Designing a nanobody against an MmcQ/YjbR family protein

The surface this nanobody covered was mostly helical. One stretch of the target offered a cluster of acidic side chains, then a hydrophobic methionine and leucine, and finally a polar edge of serine and glutamine. A second helix lay alongside it. The target was an MmcQ/YjbR family DNA-binding protein from Pseudomonadota.

Target sequence: MTFDDVRKLTLAWPEVEDGTSYGTSALKVRKKMLARLKEDGDSLVMPGIPADERDMLVASQPKVFYFTDHYKDYPMVLIRLSKTKRATVEPLLRRQWRALASKAAVRAFDHSQKS

Starting nanobody: ELQLVESGGGLVQAGGSLTVSCAASGFTSSNYSNHWSRQAPGKERELVATITSSGKIPYADTVKGRFTISRDNAKNTLYLQMNSLKPEDTAMYYCARLEFDRGSQLYWGQGTQVTVSG

Predicted complex (target, then binder):
């Protein structure tokens, strides 16, 4: 998948906005970063992932998930978008969006998804 | 939904052995990994061992050679065999499952306490 695929997916969610962070494209929720494109043009930077979960993601799929030594003490994960698919990335993005979005937006989204 | 329940924790003397278990119930996909993590008092939770969907088994350096993760797919149960236990292994032990193809991605159990006394 590509960063444009991530934008198309997440901009459909309440309170998601397109912007920039650190000179690259970013997706924000209530002015906080949901994700950004890394300078390599392929890696997604996703903050808000606790270190133990990041370590699980990396251990589970090391070709997809990674971090660098510079970031080892930060709660974040890097995702090689070219090595993965929407089904892997969307649940992580949606969970992080739920943590950043207003409670009202989350409830409205959940109501619209029930059948 | 998927529920994870740990058991088998307890008090053990240094140098001893203990096995903790994690029973899983509910529907899941076939594309998931199983994990044991632990949290000692005053410390962050740390990954201890993983079984990937492809069957690779990475361990934290602090437990290599002493701990063995395994699973019984027929019983939907994950195990952690802990040998040569040290006081620094004292922690709440959590099982976790990462699912890659479904809406909720990370599931945690409630934890089971392991206490290693000198």

Every structure and binding verdict here came from prediction, not measurement.

At the start, the binder's H35, L47, A96, L98 and W108 gathered around target M56. Framework residue R45 formed a salt bridge with target D52, while binder S33 and H35 hydrogen-bonded to target S60. In CDR3, the binder's third variable loop, F100 rested against target S60 and Q61, and L106 against target E53. A script chose the replacements, and each mutant was built from and compared with the baseline, the best design up to that point. Residues are numbered sequentially along each chain, not by an antibody scheme.

When N31D/L106I was introduced, predicted binding improved, and this mutant became the baseline. Position 31 in CDR1 had no lasting contact in either form, and isoleucine at 106 lay against target E53 as leucine had. The contacts changed elsewhere: binder S37 and L47 engaged target D52, and binder R45 added a salt bridge to target E53, while some contacts with target A59 and S60 fell away. A better fit against the acidic cluster may explain the gain, though neither replacement was tested alone.

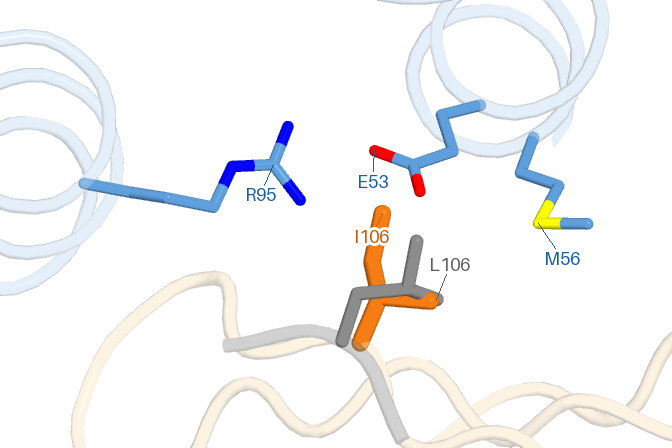
L106I beside target E53, M56 and R95, with the old side chain gray, the new one orange and target residues blue. Dashes in these pictures mark polar contacts in a single prediction; a bond that most other predictions lack is treated as absent in the text.

The complex with D31Y/S33I/S104D was predicted to hold far less tightly than the baseline, and the mutant was dropped. It could not be placed reliably on the target. Previously, binder S33 had hydrogen-bonded to target S60, and binder S104 had bonded to the backbone of target T88 while touching L92. Isoleucine has no hydroxyl to offer, and aspartate would put a charge beside a leucine, so either could have hurt.

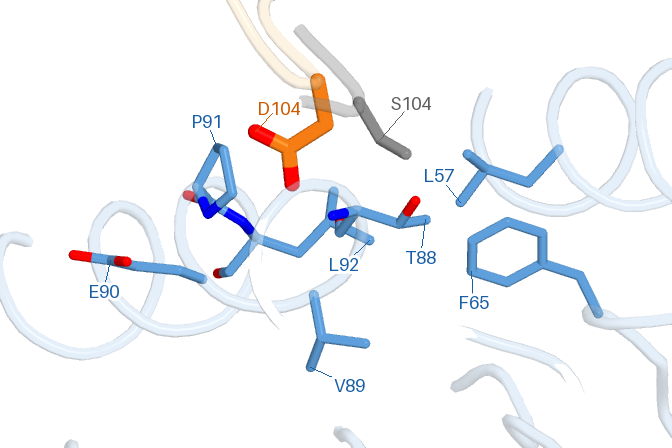
S104D laid onto the earlier pose, near target L57, F65, T88 and L92.

For H35L/I106Y, the model indicated severely impaired binding, so the baseline stayed. Binder H35 had sat against target M56, and binder I106 against target E53, but no trustworthy arrangement emerged for their successors. Leucine may have been the wrong shape to stand in for the flat, polar histidine ring, or tyrosine may have needed too much room.

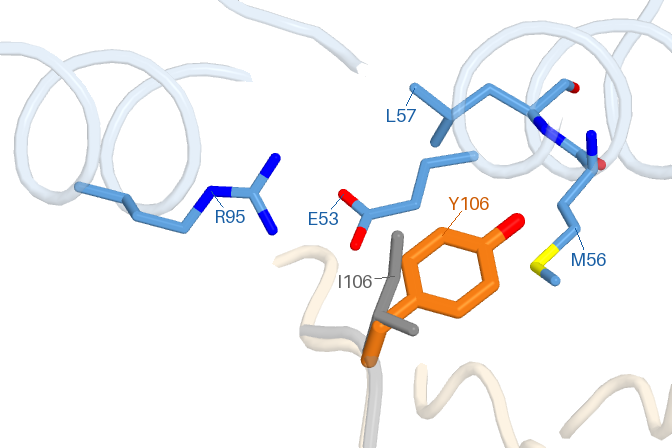
I106Y superimposed on the earlier pose, with target E53, M56, L57 and R95.

The computed outcome of S33H/L98F/I106Y was a greatly destabilized complex, and none of it was kept. The original side chains had met target S60, L57 and E53, respectively, and each gave way to a larger ring. Crowding was a plausible cause, with tyrosine at 106 again a suspect, but the pose was too uncertain to reveal new contacts.

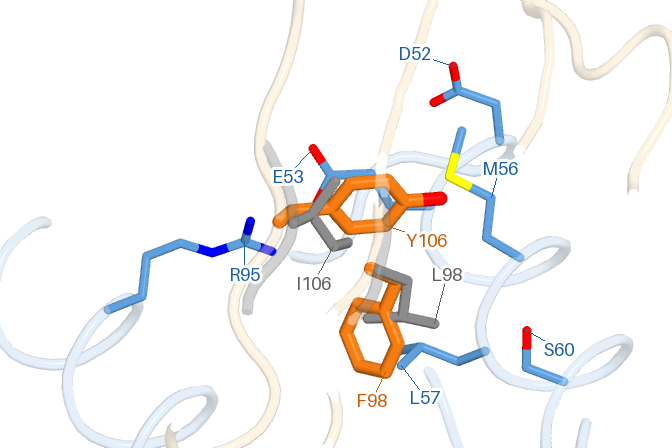
I106Y and L98F laid onto the earlier pose, near target E53, M56, L57 and S60.

With F100T/S104T in the binder, predicted binding improved greatly, giving a new baseline. Threonine at 100 only grazed target S60 and Q61, where phenylalanine had made firm contact. Threonine at 104 kept serine's hydrogen bond to the backbone of target T88 and added a bond between the two backbones. Binder I106 also reached target L57, although the hydrogen bond from binder S33 and the salt bridge to target E53 were lost. Threonine's branched side chain may have steadied CDR3 against the second helix, but the gain belonged to the pair.

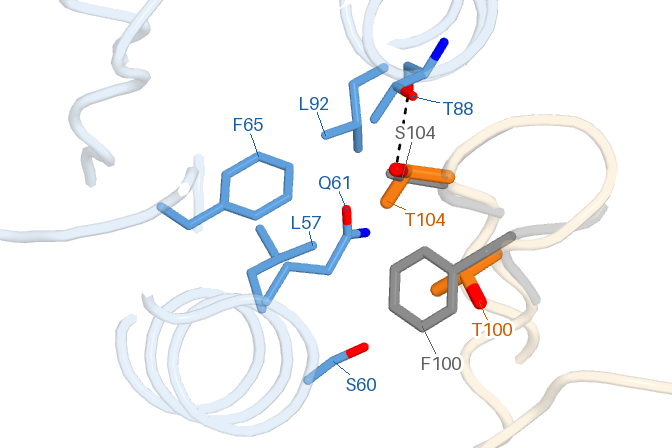
S104T and F100T with target L57, S60, Q61, T88 and L92.

The P58H/T104L mutant was modelled to bind about as tightly as the baseline and was not adopted. Histidine at 58 in CDR2 found a new contact with target A59. Leucine at 104 gave up the hydrogen bonds to target T88, instead nestling among target L57, T88 and L92 and making a backbone bond to A87. Meanwhile, binder L98, Q105 and I106 lost their contacts with target M56, P91 and L57, respectively. Gains and losses appeared to cancel.

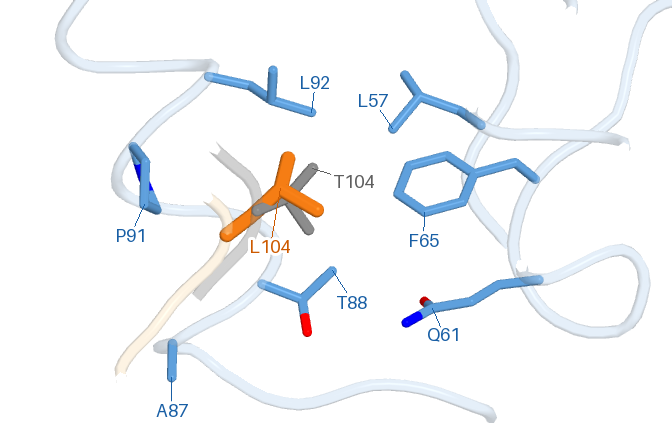
T104L among target L57, A87, T88 and L92.

The prediction for A96M/G103F was sharply impaired binding, and the baseline stood. Methionine at 96 touched target M56 as alanine had, and phenylalanine at 103 lay on target A87 and P91, which glycine had only brushed. The backbone bond from binder T104 moved from target T88 to A87, and binder Q105 and I106 let go of target P91 and L57. These exchanges did not readily explain so large a loss, though the added bulk may have strained the fit.

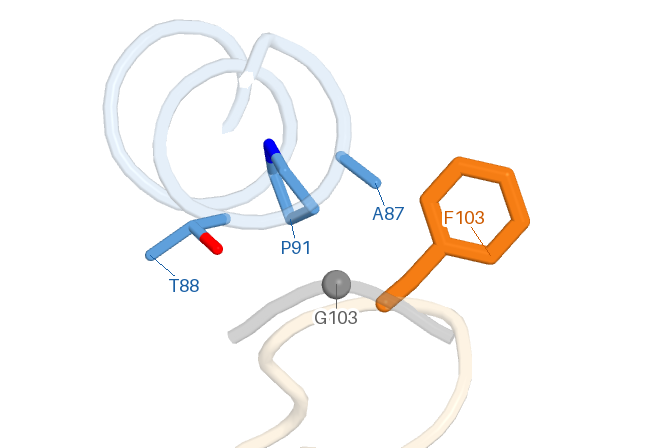
G103F beside target A87, T88 and P91.

R102S/G103R/I106L left the predicted stability of the complex essentially unchanged and was set aside. Position 102 stayed at the fringe, arginine at 103 leaned on target A87 and P91, and leucine at 106 kept target E53 while trading L57 for M56. Binder R45 regained its salt bridge to target E53, but binder Q105 lost target P91. A large side chain could evidently fit at 103, at least in this company.

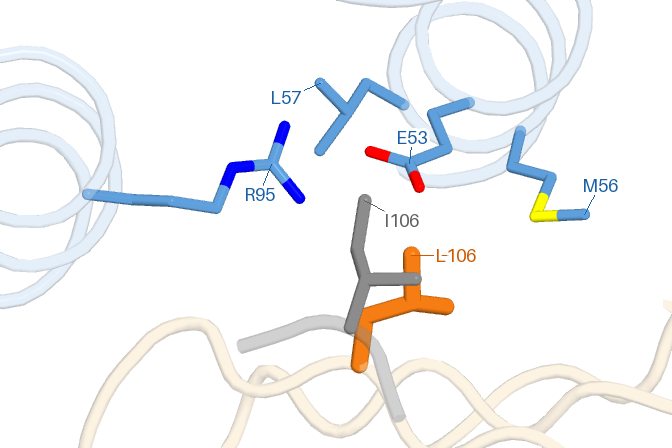
I106L with target E53, M56, L57 and R95.

Introducing L98R/T104V weakened predicted binding greatly, and the mutant was discarded. Leucine at 98 had covered target M56 and L57, whereas arginine paired with target D55 in a shifted pose. Valine at 104, shaped like threonine but lacking its hydroxyl, lost hold of target T88, and binder S37 and L47 parted from target D52. The new salt bridge apparently could not repay the lost packing and hydrogen bonds.

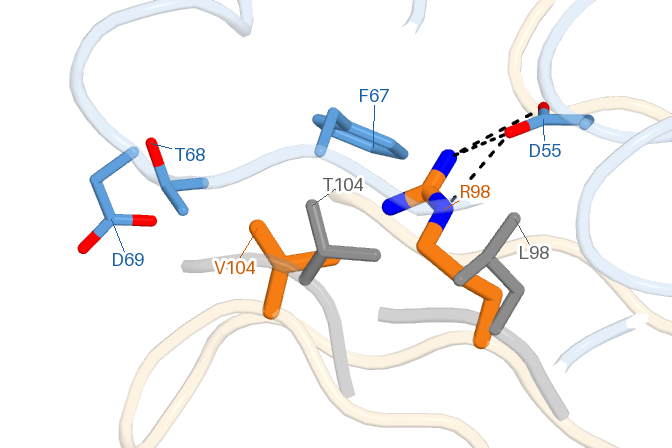
T104V and L98R with target D55, F67, T68 and D69, the old binder laid onto the new pose.

The complex with S53G/T100F/T104L was predicted to be tighter than the baseline, and all three replacements were carried forward. Binder position 53 made no stable contact before or after. Phenylalanine at 100 again covered target S60 and Q61, and binder S33 recovered its hydrogen bond to target S60. Leucine at 104 exchanged threonine's hydrogen bonds for packing against target L57, T88 and L92 and a backbone bond to A87. That leucine had brought no net gain alongside P58H, so the restored ring or the glycine probably contributed here.

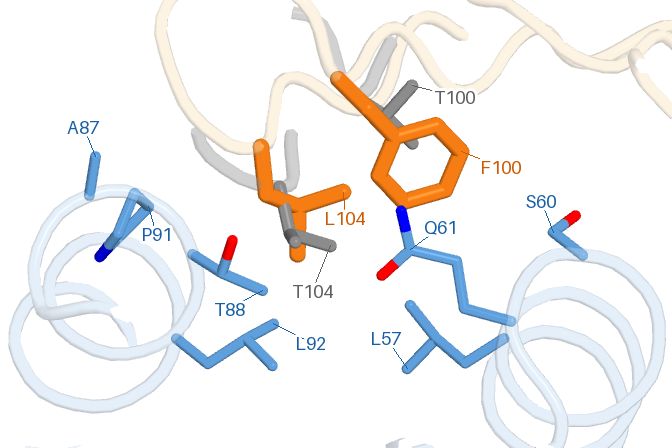
T104L and T100F with target L57, S60, Q61, A87, T88 and L92.

For H35K/G103L, the model returned heavily impaired binding, leaving the baseline in place. No dependable pose was found. Binder H35 had contacted target M56, while binder G103 had only skimmed target A87. A lysine charge beside the hydrophobic methionine was a likely liability, although losing glycine's flexibility could also have mattered.

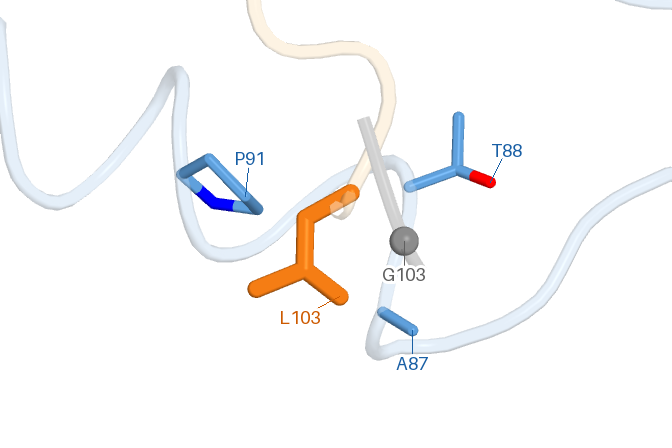
G103L superimposed on the earlier pose, near target A87, T88 and P91.

T52G/L104N strongly destabilized the modelled complex and was rejected. Binder position 52 was marginal to the interface either way. Asparagine at 104 still touched target L57 and hydrogen-bonded to Q61, but it lost leucine's contacts with target A87, T88 and L92. Binder S33 also lost its bond to target S60. Despite new contacts elsewhere, releasing the second helix seemed costly, and glycine may have loosened CDR2 as well.

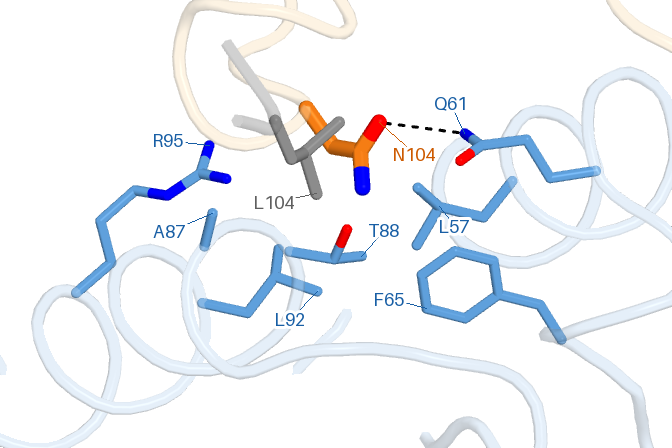
L104N among target L57, Q61, A87, T88 and L92.

When T52A/L98V was introduced, predicted binding stayed about the same, so the baseline was retained. Alanine at 52 remained peripheral. The shorter valine at 98 held target M56 but no longer reached L57, while binder T50 picked up target A59. A smaller hydrophobic side chain seemed sufficient at 98.

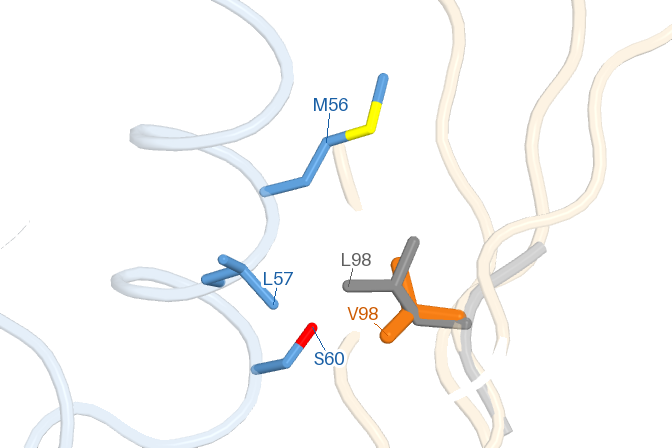
L98V beside target M56, L57 and S60.

The L98V/F100H mutant was computed to bind about as tightly as the baseline and did not displace it. Valine again touched only target M56. Histidine at 100 preserved the packing against target S60 and Q61 and hydrogen-bonded to both, while binder S33 lost its own bond to that serine. Polar groups must give up water to pair with each other, which may be why the new bonds brought no clear benefit.

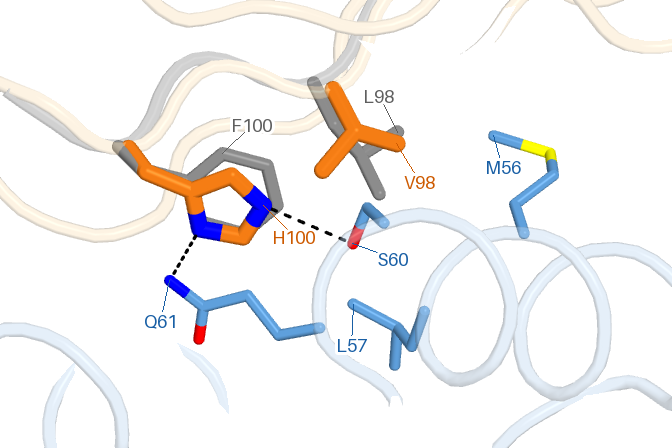
F100H and L98V with target M56, L57, S60 and Q61.

The model's verdict on F100W/L104I was essentially unaltered binding, and neither replacement was kept. Tryptophan at 100 lay against target S60 but lost Q61. Isoleucine at 104 retained target L57 and T88, exchanged L92 for F65, and moved its backbone bond from target A87 to T88. Both positions appeared to accept a new shape with similar chemistry.

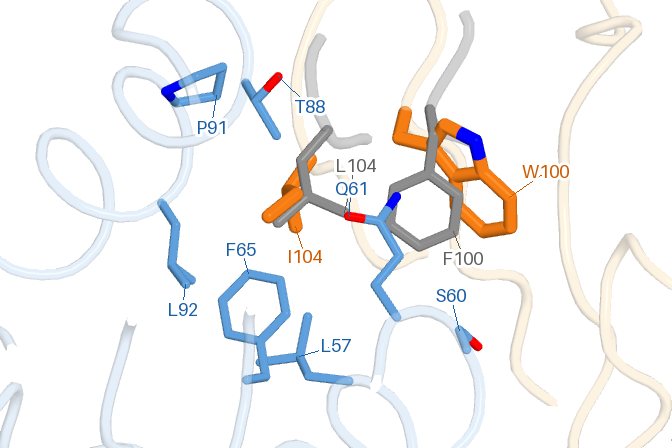
L104I and F100W with target L57, S60, Q61, F65, T88 and L92.

The predicted effect of F100D/L104W was a far less stable complex, so the baseline held. Aspartate at 100 lost the ring's contacts with target S60 and Q61. Tryptophan at 104 touched target L57, Q61, F65 and T88, but gave up L92 and the backbone bond to A87. The missing ring at 100, an oversized one at 104, or both could have been responsible.

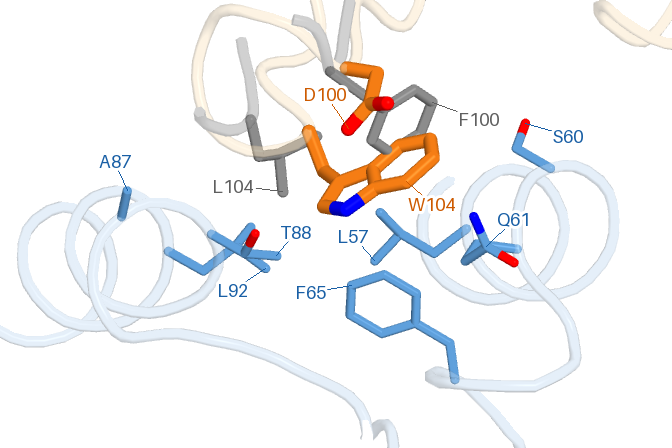
L104W and F100D near target L57, S60, Q61, F65 and T88.

With H35E/T50I/A96Y introduced, modelled binding became much weaker, and the mutant was abandoned. Glutamate at 35 still touched target M56 but brought a negative charge close to target D52. Isoleucine at 50 made firmer contact with target A59, and tyrosine at 96 kept target M56 while hydrogen-bonding to D52. The binder shifted, its R45 losing the salt bridge and its L47 leaving target D52 and D55. Charge repulsion and crowding were both reasonable explanations.

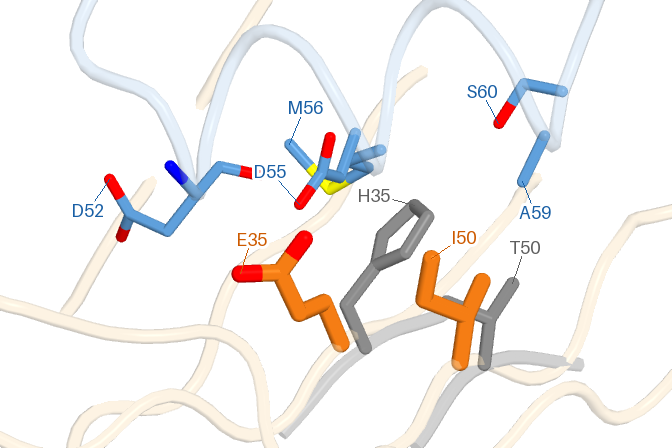
H35E and T50I with target D52, D55, M56, A59 and S60.

The complex with D101E/I106P was expected to hold far less tightly than the baseline, and these replacements were also dropped. Neither acid at 101 engaged the target consistently. Proline at 106 kept target E53 and added M56, but the pose moved, and binder S37, R45 and L47 lost contacts with target D52. Proline's constrained backbone may have reshaped CDR3 and drawn the framework away, at a cost that new contacts with target A59, S60 and R95 did not cover.

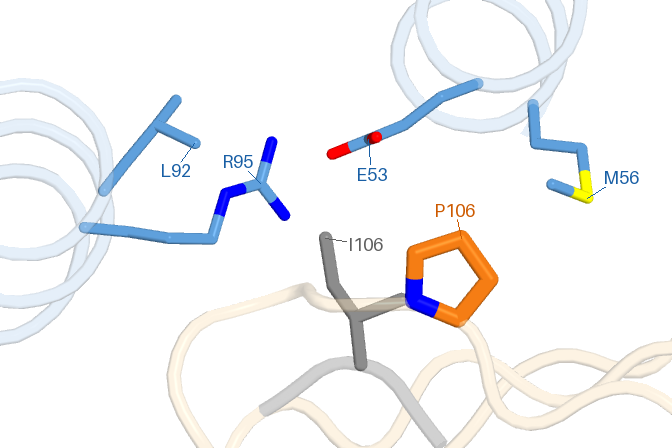
I106P beside target E53, M56, L92 and R95.

The best design overall was the one produced by S53G/T100F/T104L. It differed from the start by N31D/S53G/S104L/L106I and was predicted to bind far better, with a confidently modelled interface.

Final nanobody: ELQLVESGGGLVQAGGSLTVSCAASGFTSSDYSNHWSRQAPGKERELVATITGSGKIPYADTVKGRFTISRDNAKNTLYLQMNSLKPEDTAMYYCARLEFDRGLQIYWGQGTQVTVSG

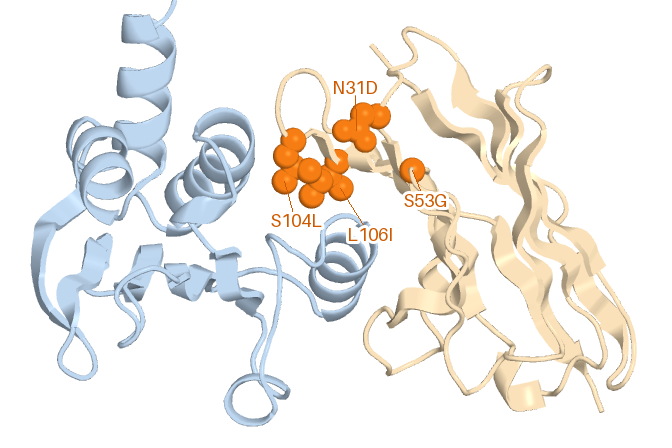
The whole final complex, with the target pale blue, the binder pale orange and side chains that differ from the start as orange spheres.

The predictions favored a binder that surrounded target M56 with H35, L47, A96, L98 and W108, and held target D52 through the hydroxyl of binder S37 and the positive charge of binder R45. The preferred side chains were histidine at 35, a small alanine at 96, leucine or valine at 98, and isoleucine or leucine at 106. Facing target S60 and Q61, the best design had serine at 33 and phenylalanine at 100, though histidine, tryptophan and threonine at 100 also appeared in competitive mutants. Binder position 104 did best when it formed a backbone bond to the second helix, supported by leucine or isoleucine packing or by threonine's hydroxyl.

The warnings were less certain, because every mutant combined replacements. The predictions disfavored designs with charge at binder positions 35 or 98, aspartate at 100, bulk at 33 or 96, phenylalanine at 98, phenylalanine or leucine at 103, and tyrosine or proline at 106. Aspartate, asparagine, valine and tryptophan at 104 likewise appeared only in much weaker predicted binders. Above all, the models favored securing CDR3 against the second helix while leaving the framework's hold on target D52 and M56 intact.